Designing a minibinder for an MgtE intracellular N domain protein

The starting design is a 66-residue minibinder that lays two helices against the N-terminal region of an MgtE intracellular N domain protein from Methyloligella. All structures and outcomes here are computed predictions, and none has been measured.

The target sequence, possibly one domain of the protein: MAVSLNGLNVLGKISGNSKVFSDIKPDADKQARSLVVKQIKAKPELDSVRAVKKAVGPSAFDSIIDGMSDAEIRTLLNKMDPHNKELRQARPAARRDHLRALTAGRAKIVQPPETEPKKRPAKPKPRRTLDLESMKAKAKGKR

The starting binder: SEELLEALEQQLHRLIDEILEAQGSPESKKLKKKFLKTLKRYVIVVDVILNGGSPAAAAAAAAASN

Modelled complex:
Amino acid sequence: MAVSLNGLNVLGKISGNSKVFSDIKPDADKQARSLVVKQIKAKPELDSVRAVKKAVGPSAFDSIIDGMSDAEIRTLLNKMDPHNKELRQARPAARRDHLRALTAGRAKIVQPPETEPKKRPAKPKPRRTLDLESMKAKAKGKR
Amino acid sequence: SEELLEALEQQLHRLIDEILEAQGSPESKKLKKKFLKTLKRYVIVVDVILNGGSPAAAAAAAAASN
Repeated sequence: MAVSLNGLNVLGKISGNSKVFSDIKPDADKQARSLVVKQIKAKPELDSVRAVKKAVGPSAFDSIIDGMSDAEIRTLLNKMDPHNKELRQARPAARRDHLRALTAGRAKIVQPPETEPKKRPAKPKPRRTLDLESMKAKAKGKR
Repeated sequence: SEELLEALEQQLHRLIDEILEAQGSPESKKLKKKFLKTLKRYVIVVDVILNGGSPAAAAAAAAASN
């Protein structure tokens, strides 16, 4: 249900030819902001949002972020970076800067706790060589 | 529907190319008005589809915007 990258590239062509489109730019920018915000809300995953930024161009994208309310930014960040608990207590400007940093590659989303590697029904360690419940190394020989 | 969105996208890209070719001429003003109208239609169709509208509802909304 998302806008295709081909449709978003229309916006990138406008911003890349700003002199040519200067007389309709206020109206075109209004439509562009509406379209980009709808797309980001529909598909808030970071990779998708970065693709939107690439398609429309970084200057136009940053301008769109500047025009978003803090409520819109919070909603987007709750979906995009849901495990980042510091965002709840952040100031509005800090949330907006975090969104910019995520889309510029200067920040990463907070990951949930690491899943344990699929290495055992047993645990690691001290063993590495030898222990079992467990002290009977097979390596020494266990059972 | 995807077909309507693709048609509007192609029309928008064609209009950009025509505007760039007509740069500096009186014809470019008419092309820019058509481009903006088409862009508004595109946004309306996208909005209808994102809100779960049928292809028929999207086509009706696009026609009403003309």

The binder's first helix runs from the target's Ser4 past Val10 and Lys13 to Val20 and Phe21. Its second helix returns along the target's Ile24, Ala28, Gln31 and Leu35, with salt bridges from binder Lys32 to target Asp23 and from binder Asp47 to target Lys38. Each trial makes one or more replacements in the current lead, the best design so far, and is compared with it.

What does L39R do in the binder's second helix, where Leu39 rests against the target's Ala28 and Gln31? The design ranks far lower, and the starting design remains the current lead. No reliable binding pose is predicted, so there are no new contacts to examine. A likely reason is that arginine brings a long, charged side chain into a sheltered part of the interface.

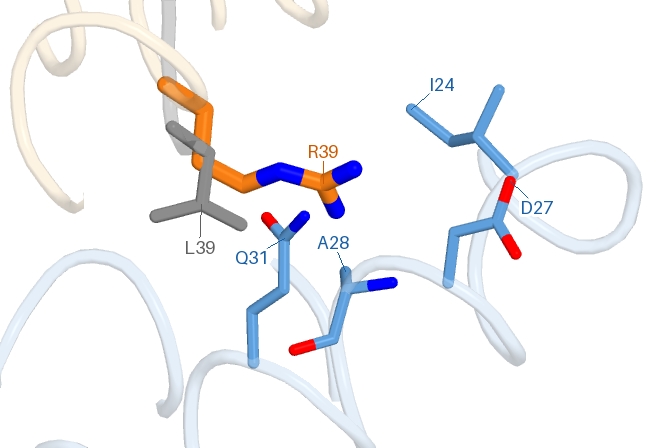
L39R is shown with the old side chain in gray, the new one in orange, and the target's Ile24, Asp27, Ala28 and Gln31 in blue. Throughout, dashed lines are the polar contacts of just the one model drawn; the text goes by what most predictions agree on, which may be fewer bonds.

How does I49F fare, given that the binder's Ile49 has no consistent contact with the target? It ranks higher and becomes the current lead. The new phenylalanine only grazes the target's Met1. A larger nonpolar side chain might help at this edge, but so faint a contact does not really explain the gain.

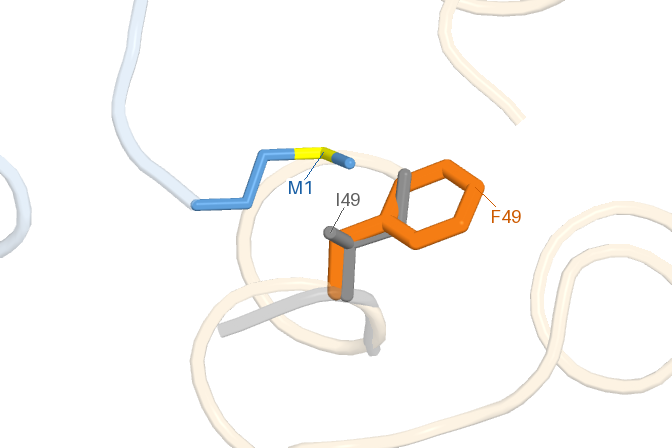
I49F is shown with the target's Met1.

What happens with L12V and L20I in the first helix, where Leu12 meets the target's Val10 and Leu20 meets its Asn17 and Val20? The pair ranks higher, and both join Phe49 in the current lead. Val12 still reaches Val10, while Ile20 keeps only Asn17. The binder's Glu9 gains a hydrogen bond to the target's Asn6, and its His13 lies closer against that residue, though a few neighboring contacts drop away. The helix may settle differently, but neither replacement can be credited alone.

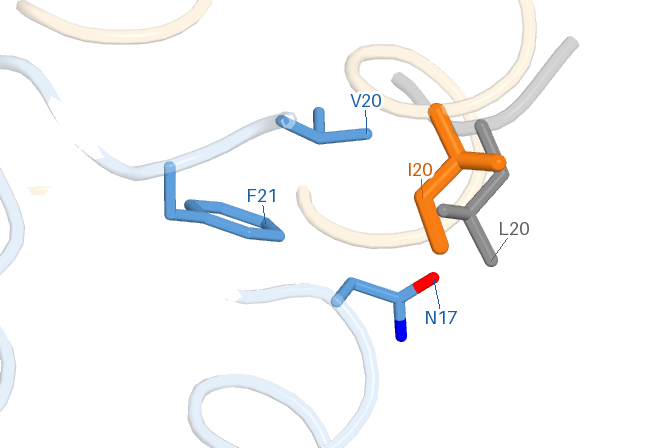
L20I is shown with the target's Asn17, Val20 and Phe21.

What comes of pairing E9S with L50T? The binder's Glu9 hydrogen-bonds to the target's Ser4 and Asn6, and at the other end of the interface Leu50 lies against target Ala2, Lys38 and Ala42. This design ranks far lower and is set aside. Ser9 bonds to Asn6 and the backbone of target Gly7 but loses Ser4, and Thr50 retains only Ala42. Both shorter side chains give up contacts, so either could be responsible.

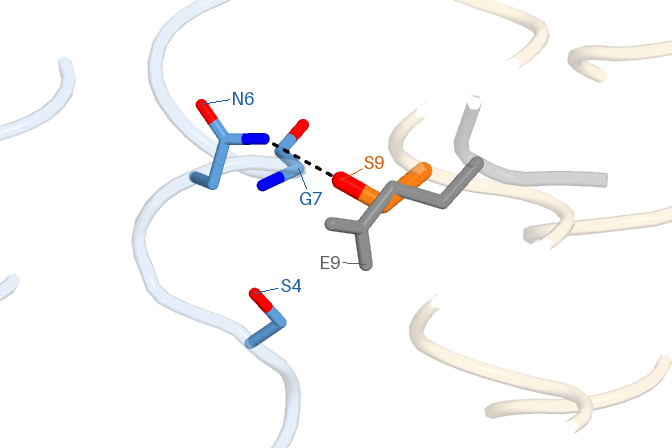
E9S is shown with the target's Ser4, Asn6 and Gly7.

How do F35M and Y42F work together? The binder's Phe35 nestles among the target's Ile14, Phe21 and Ile24, while Tyr42 covers target Gly7 and Leu35. The result ranks far lower, leaving the current lead in place. Phe42 keeps the tyrosine's partners, but Met35 holds only Phe21. A flexible chain probably fills this hydrophobic pocket less well than a ring, although the missing tyrosine hydroxyl could also matter.

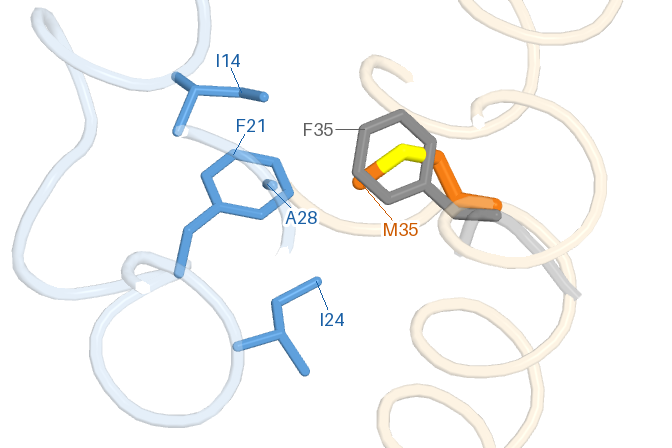
F35M is shown with the target's Ile14, Phe21, Ile24 and Ala28.

What about E9K, which reverses the charge of the binder residue bonded to the target's Ser4 and Asn6? It ranks far lower and is dropped. Lys9 still bonds to Ser4 and touches Asn6, but the hydrogen bond to Asn6 is gone. The binder's Val12 and Leu39 also lose target Val10, and its Phe35 loses target Phe21. Glutamate's carboxylate seems better suited to holding both polar partners, which may help position the helix.

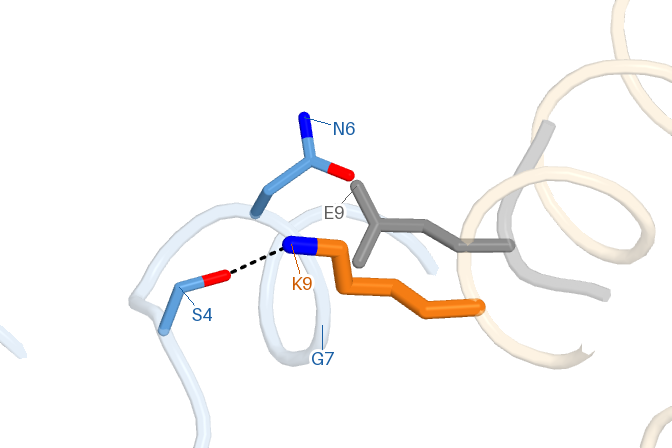
E9K is shown with the target's Ser4, Asn6 and Gly7.

What follows from F35S, which puts serine where the binder's ring meets the target's Ile14, Phe21 and Ile24? The design falls far lower in rank and is not kept. The prediction no longer settles on a dependable pose. A small, polar side chain presumably leaves the hydrophobic pocket unfilled, and this single replacement shows how much the modelled complex relies on position 35.

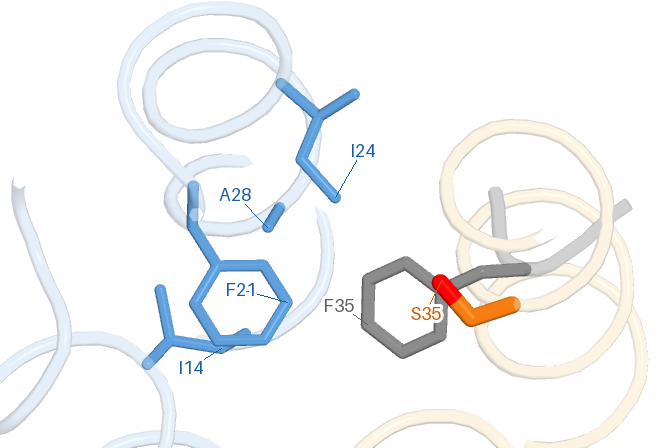
F35S is shown with the target's Ile14, Phe21, Ile24 and Ala28.

How does the binder respond to I16L, an exchange of isomers at a residue lying against the target's Lys13 and Phe21? It ranks far lower, so Ile16 stays. Leu16 keeps both partners and adds target Val10, and the binder's Asp17 forms a salt bridge with Lys13. However, binder Phe35 loses Phe21 and binder Gln23 loses target Val20. The different branching may disturb the fit around Phe21 more than the new contacts can repay.

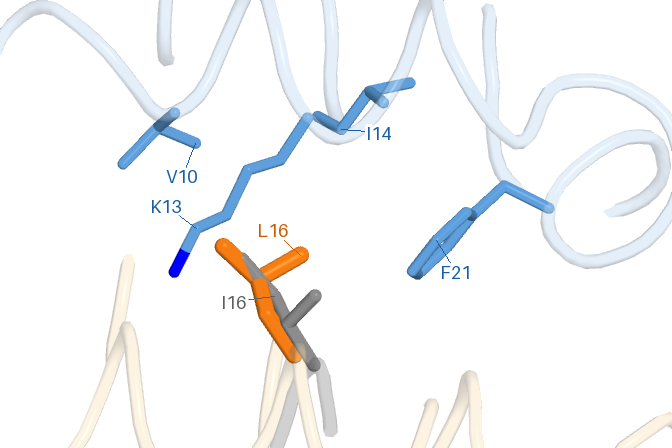
I16L is shown with the target's Val10, Lys13, Ile14 and Phe21.

What is the effect of F35W, a larger ring at the binder position facing the target's Ile14, Phe21 and Ile24? The design ranks far lower than the current lead, which stands. Trp35 keeps these partners and also reaches target Ala28, but the neighboring binder Leu36 loses Ile24 and Ala28. The extra bulk appears to come at that neighbor's expense, suggesting a pocket sized for phenylalanine.

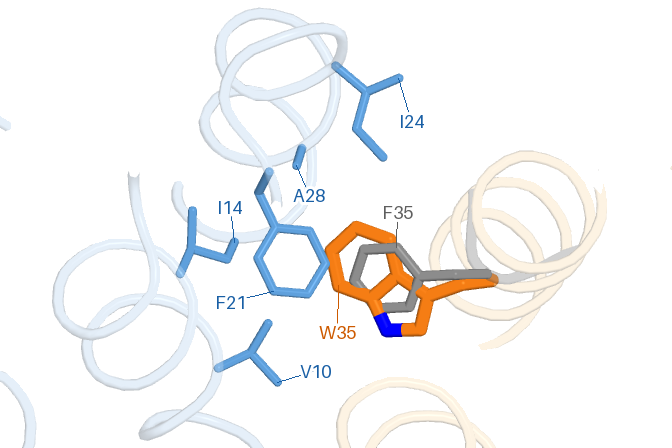
F35W is shown with the target's Val10, Ile14, Phe21, Ile24 and Ala28.

Where do I20L and L39M leave the design? The binder's Ile20 touches the target's Asn17, and its Leu39 now spans target Val10 and Gln31. Together they rank lower, and neither is carried forward. The restored Leu20 regains target Val20, while Met39 keeps the leucine's partners and adds target Ala32. These added contacts do not explain the decline, which could stem from either replacement.

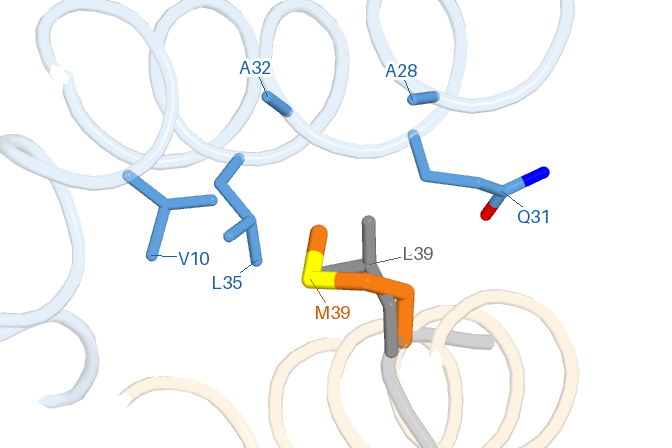
L39M is shown with the target's Val10, Ala28, Gln31, Ala32 and Leu35.

What does D47R do to the binder's salt bridge with the target's Lys38? The design ranks far lower, and aspartate is retained. Arg47 still lies against Lys38, but two positive charges now sit close together, and binder Leu39 loses target Val10. Trading attraction for repulsion is the likely cause.

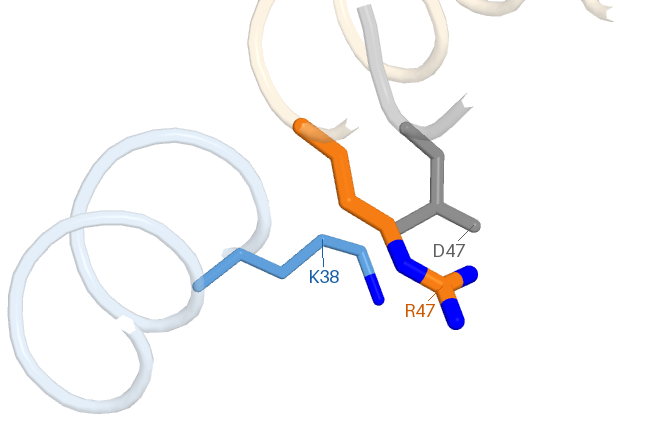
D47R is shown with the target's Lys38.

How do K40Q and L50A turn out, with the binder's Lys40 lying along the target's Gln31 and its Leu50 meeting target Ala2, Lys38 and Ala42? The combination ranks far lower and is discarded. Gln40 merely brushes Gln31, and Ala50 loses the leucine's partners, keeping just a glancing contact with target Met1. Both positions seem to need more reach, though their effects cannot be separated.

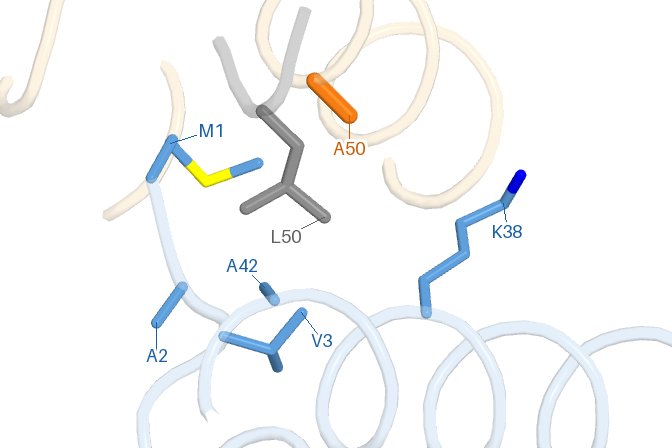
L50A is shown with the target's Met1, Ala2, Val3, Lys38 and Ala42.

What happens when F35W comes with K40S, changing both the binder's ring among target Ile14, Phe21 and Ile24 and its lysine beside target Gln31? Again the design ranks far lower, and the current lead is unchanged. Trp35 picks up target Val10 and Ala28 but loses Phe21, while Ser40 hardly reaches Gln31. Since tryptophan alone already ranks far lower, this trial says little about serine's own effect.

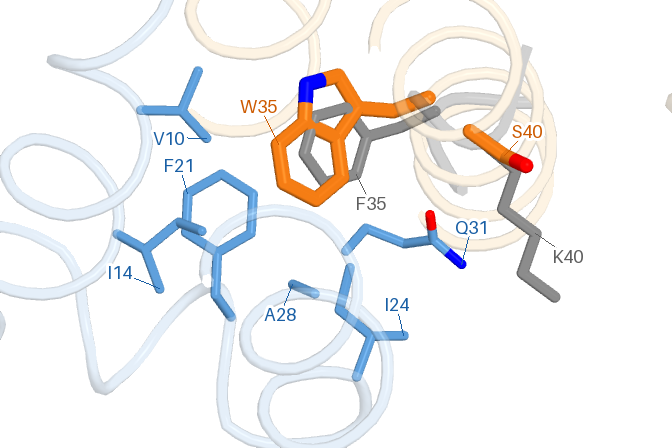
F35W and K40S are shown with the target's Val10, Ile14, Phe21, Ile24, Ala28 and Gln31.

How does K40Y fare alone, putting a ring where the binder's lysine lies against the target's Gln31? It ranks far lower and goes no further. Tyr40 only skims Gln31, and the adjacent binder Leu39 loses target Val10. Glutamine and serine also lose their hold on Gln31, so lysine's long, flexible chain or its charge may be what suits this spot.

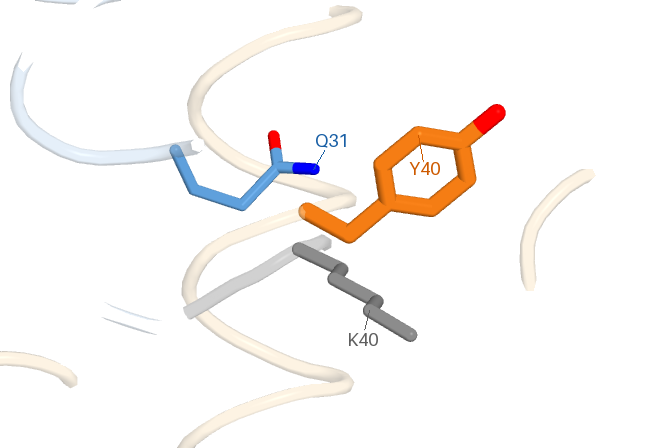
K40Y is shown with the target's Gln31.

What results from I16E, which places an acid where the binder's Ile16 meets the target's Lys13 and Phe21? A far lower rank leaves isoleucine in place. Glu16 touches both residues and target Val10, but makes no salt bridge with Lys13. Binder His13 loses its close fit against Lys13, and binder Phe35 loses Phe21. A charge in these largely nonpolar surroundings is probably costly, on top of the change in shape.

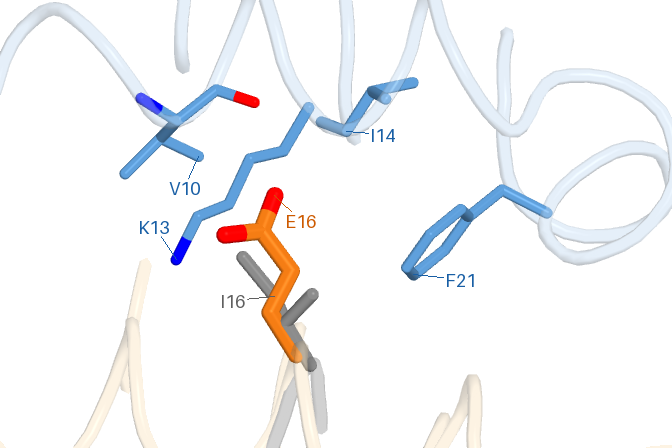
I16E is shown with the target's Val10, Lys13, Ile14 and Phe21.

How do E9D and L39M combine, given that the binder's Glu9 bonds to target Ser4 and Asn6 and its Leu39 touches target Val10 and Gln31? The design ranks far lower, so both are left behind. Met39 extends to target Ala32 and Leu35 as well, while Asp9 trades the glutamate's hydrogen bonds for a bond to the backbone of target Gly7. Aspartate may be too short despite having the same charge, but methionine could share the blame.

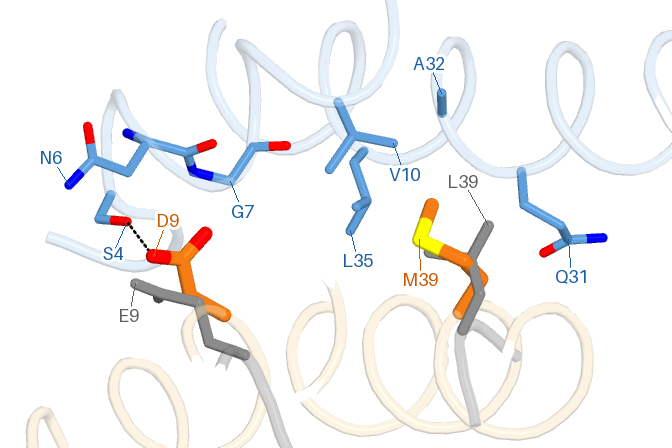
L39M and E9D are shown with the target's Ser4, Asn6, Gly7, Val10, Gln31, Ala32 and Leu35.

What does I16V do, trimming a methyl group from the binder residue against the target's Lys13 and Phe21? It ranks far lower and is not adopted. Val16 keeps both partners and adds target Val10, and binder Asp17 forms a salt bridge with Lys13. Yet binder Glu9 loses its bond to target Asn6, and binder Phe35 loses Phe21, as it does with leucine or glutamate at position 16. Isoleucine's exact shape seems to support the surrounding fit.

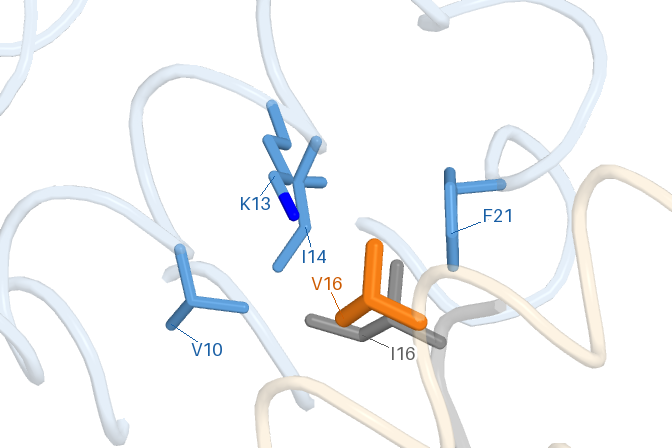
I16V is shown with the target's Val10, Lys13, Ile14 and Phe21.

And what of I20D, at the binder position that rests against the target's Asn17? This design ranks far lower, and the current lead holds. Asp20 makes only faint contact with Asn17 and target Val20, and binder Leu39 loses target Val10. A short, charged side chain probably covers this edge less well than a nonpolar one.

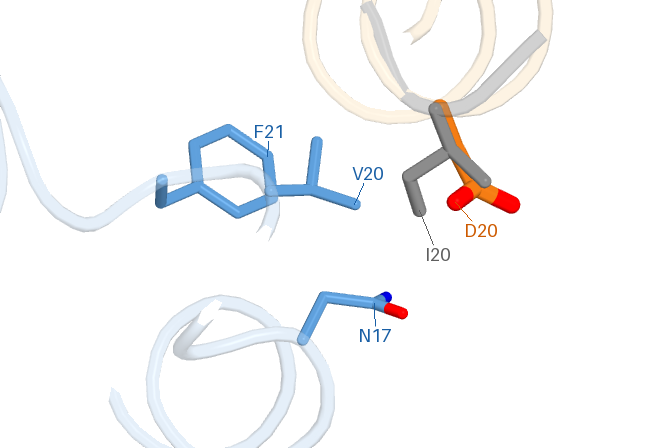
I20D is shown with the target's Asn17, Val20 and Phe21.

The best design overall carries L12V, L20I and I49F. It ranks far higher than the starting design, and its interface is predicted with confidence.

The final binder: SEELLEALEQQVHRLIDEIIEAQGSPESKKLKKKFLKTLKRYVIVVDVFLNGGSPAAAAAAAAASN

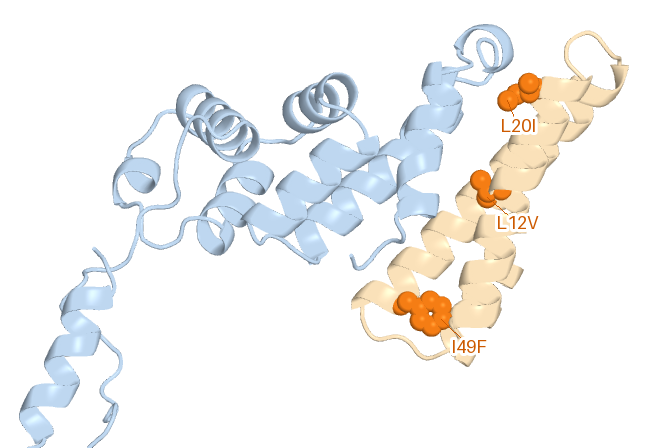
The final complex is shown with the target in pale blue, the binder in pale orange, and the side chains that differ from the start as orange spheres.

What does this target want from a binder? The predictions favor a closely fitted hydrophobic center. Binder Phe35 belongs among the target's Ile14, Phe21 and Ile24, with Ile16 against target Lys13 and Phe21, and Leu39 between target Val10 and Gln31. Around this center they favor Glu9 bonded to the target's Ser4 and Asn6, Lys40 along its Gln31, and Asp47 opposite its Lys38. Binder His13 and Lys32 add polar contacts, though neither is varied here.

At the margins the favored side chains are nonpolar: Phe49, the Val12 and Ile20 pair, and probably Leu50, which is only replaced alongside other positions. The predictions argue against charges at binder positions 16, 20 and 39, positive residues at 9 and 47, and a larger or smaller side chain at 35. Even gentle replacements at position 16 are costly, and extra contacts are no sure guide when they come with a poorer fit nearby.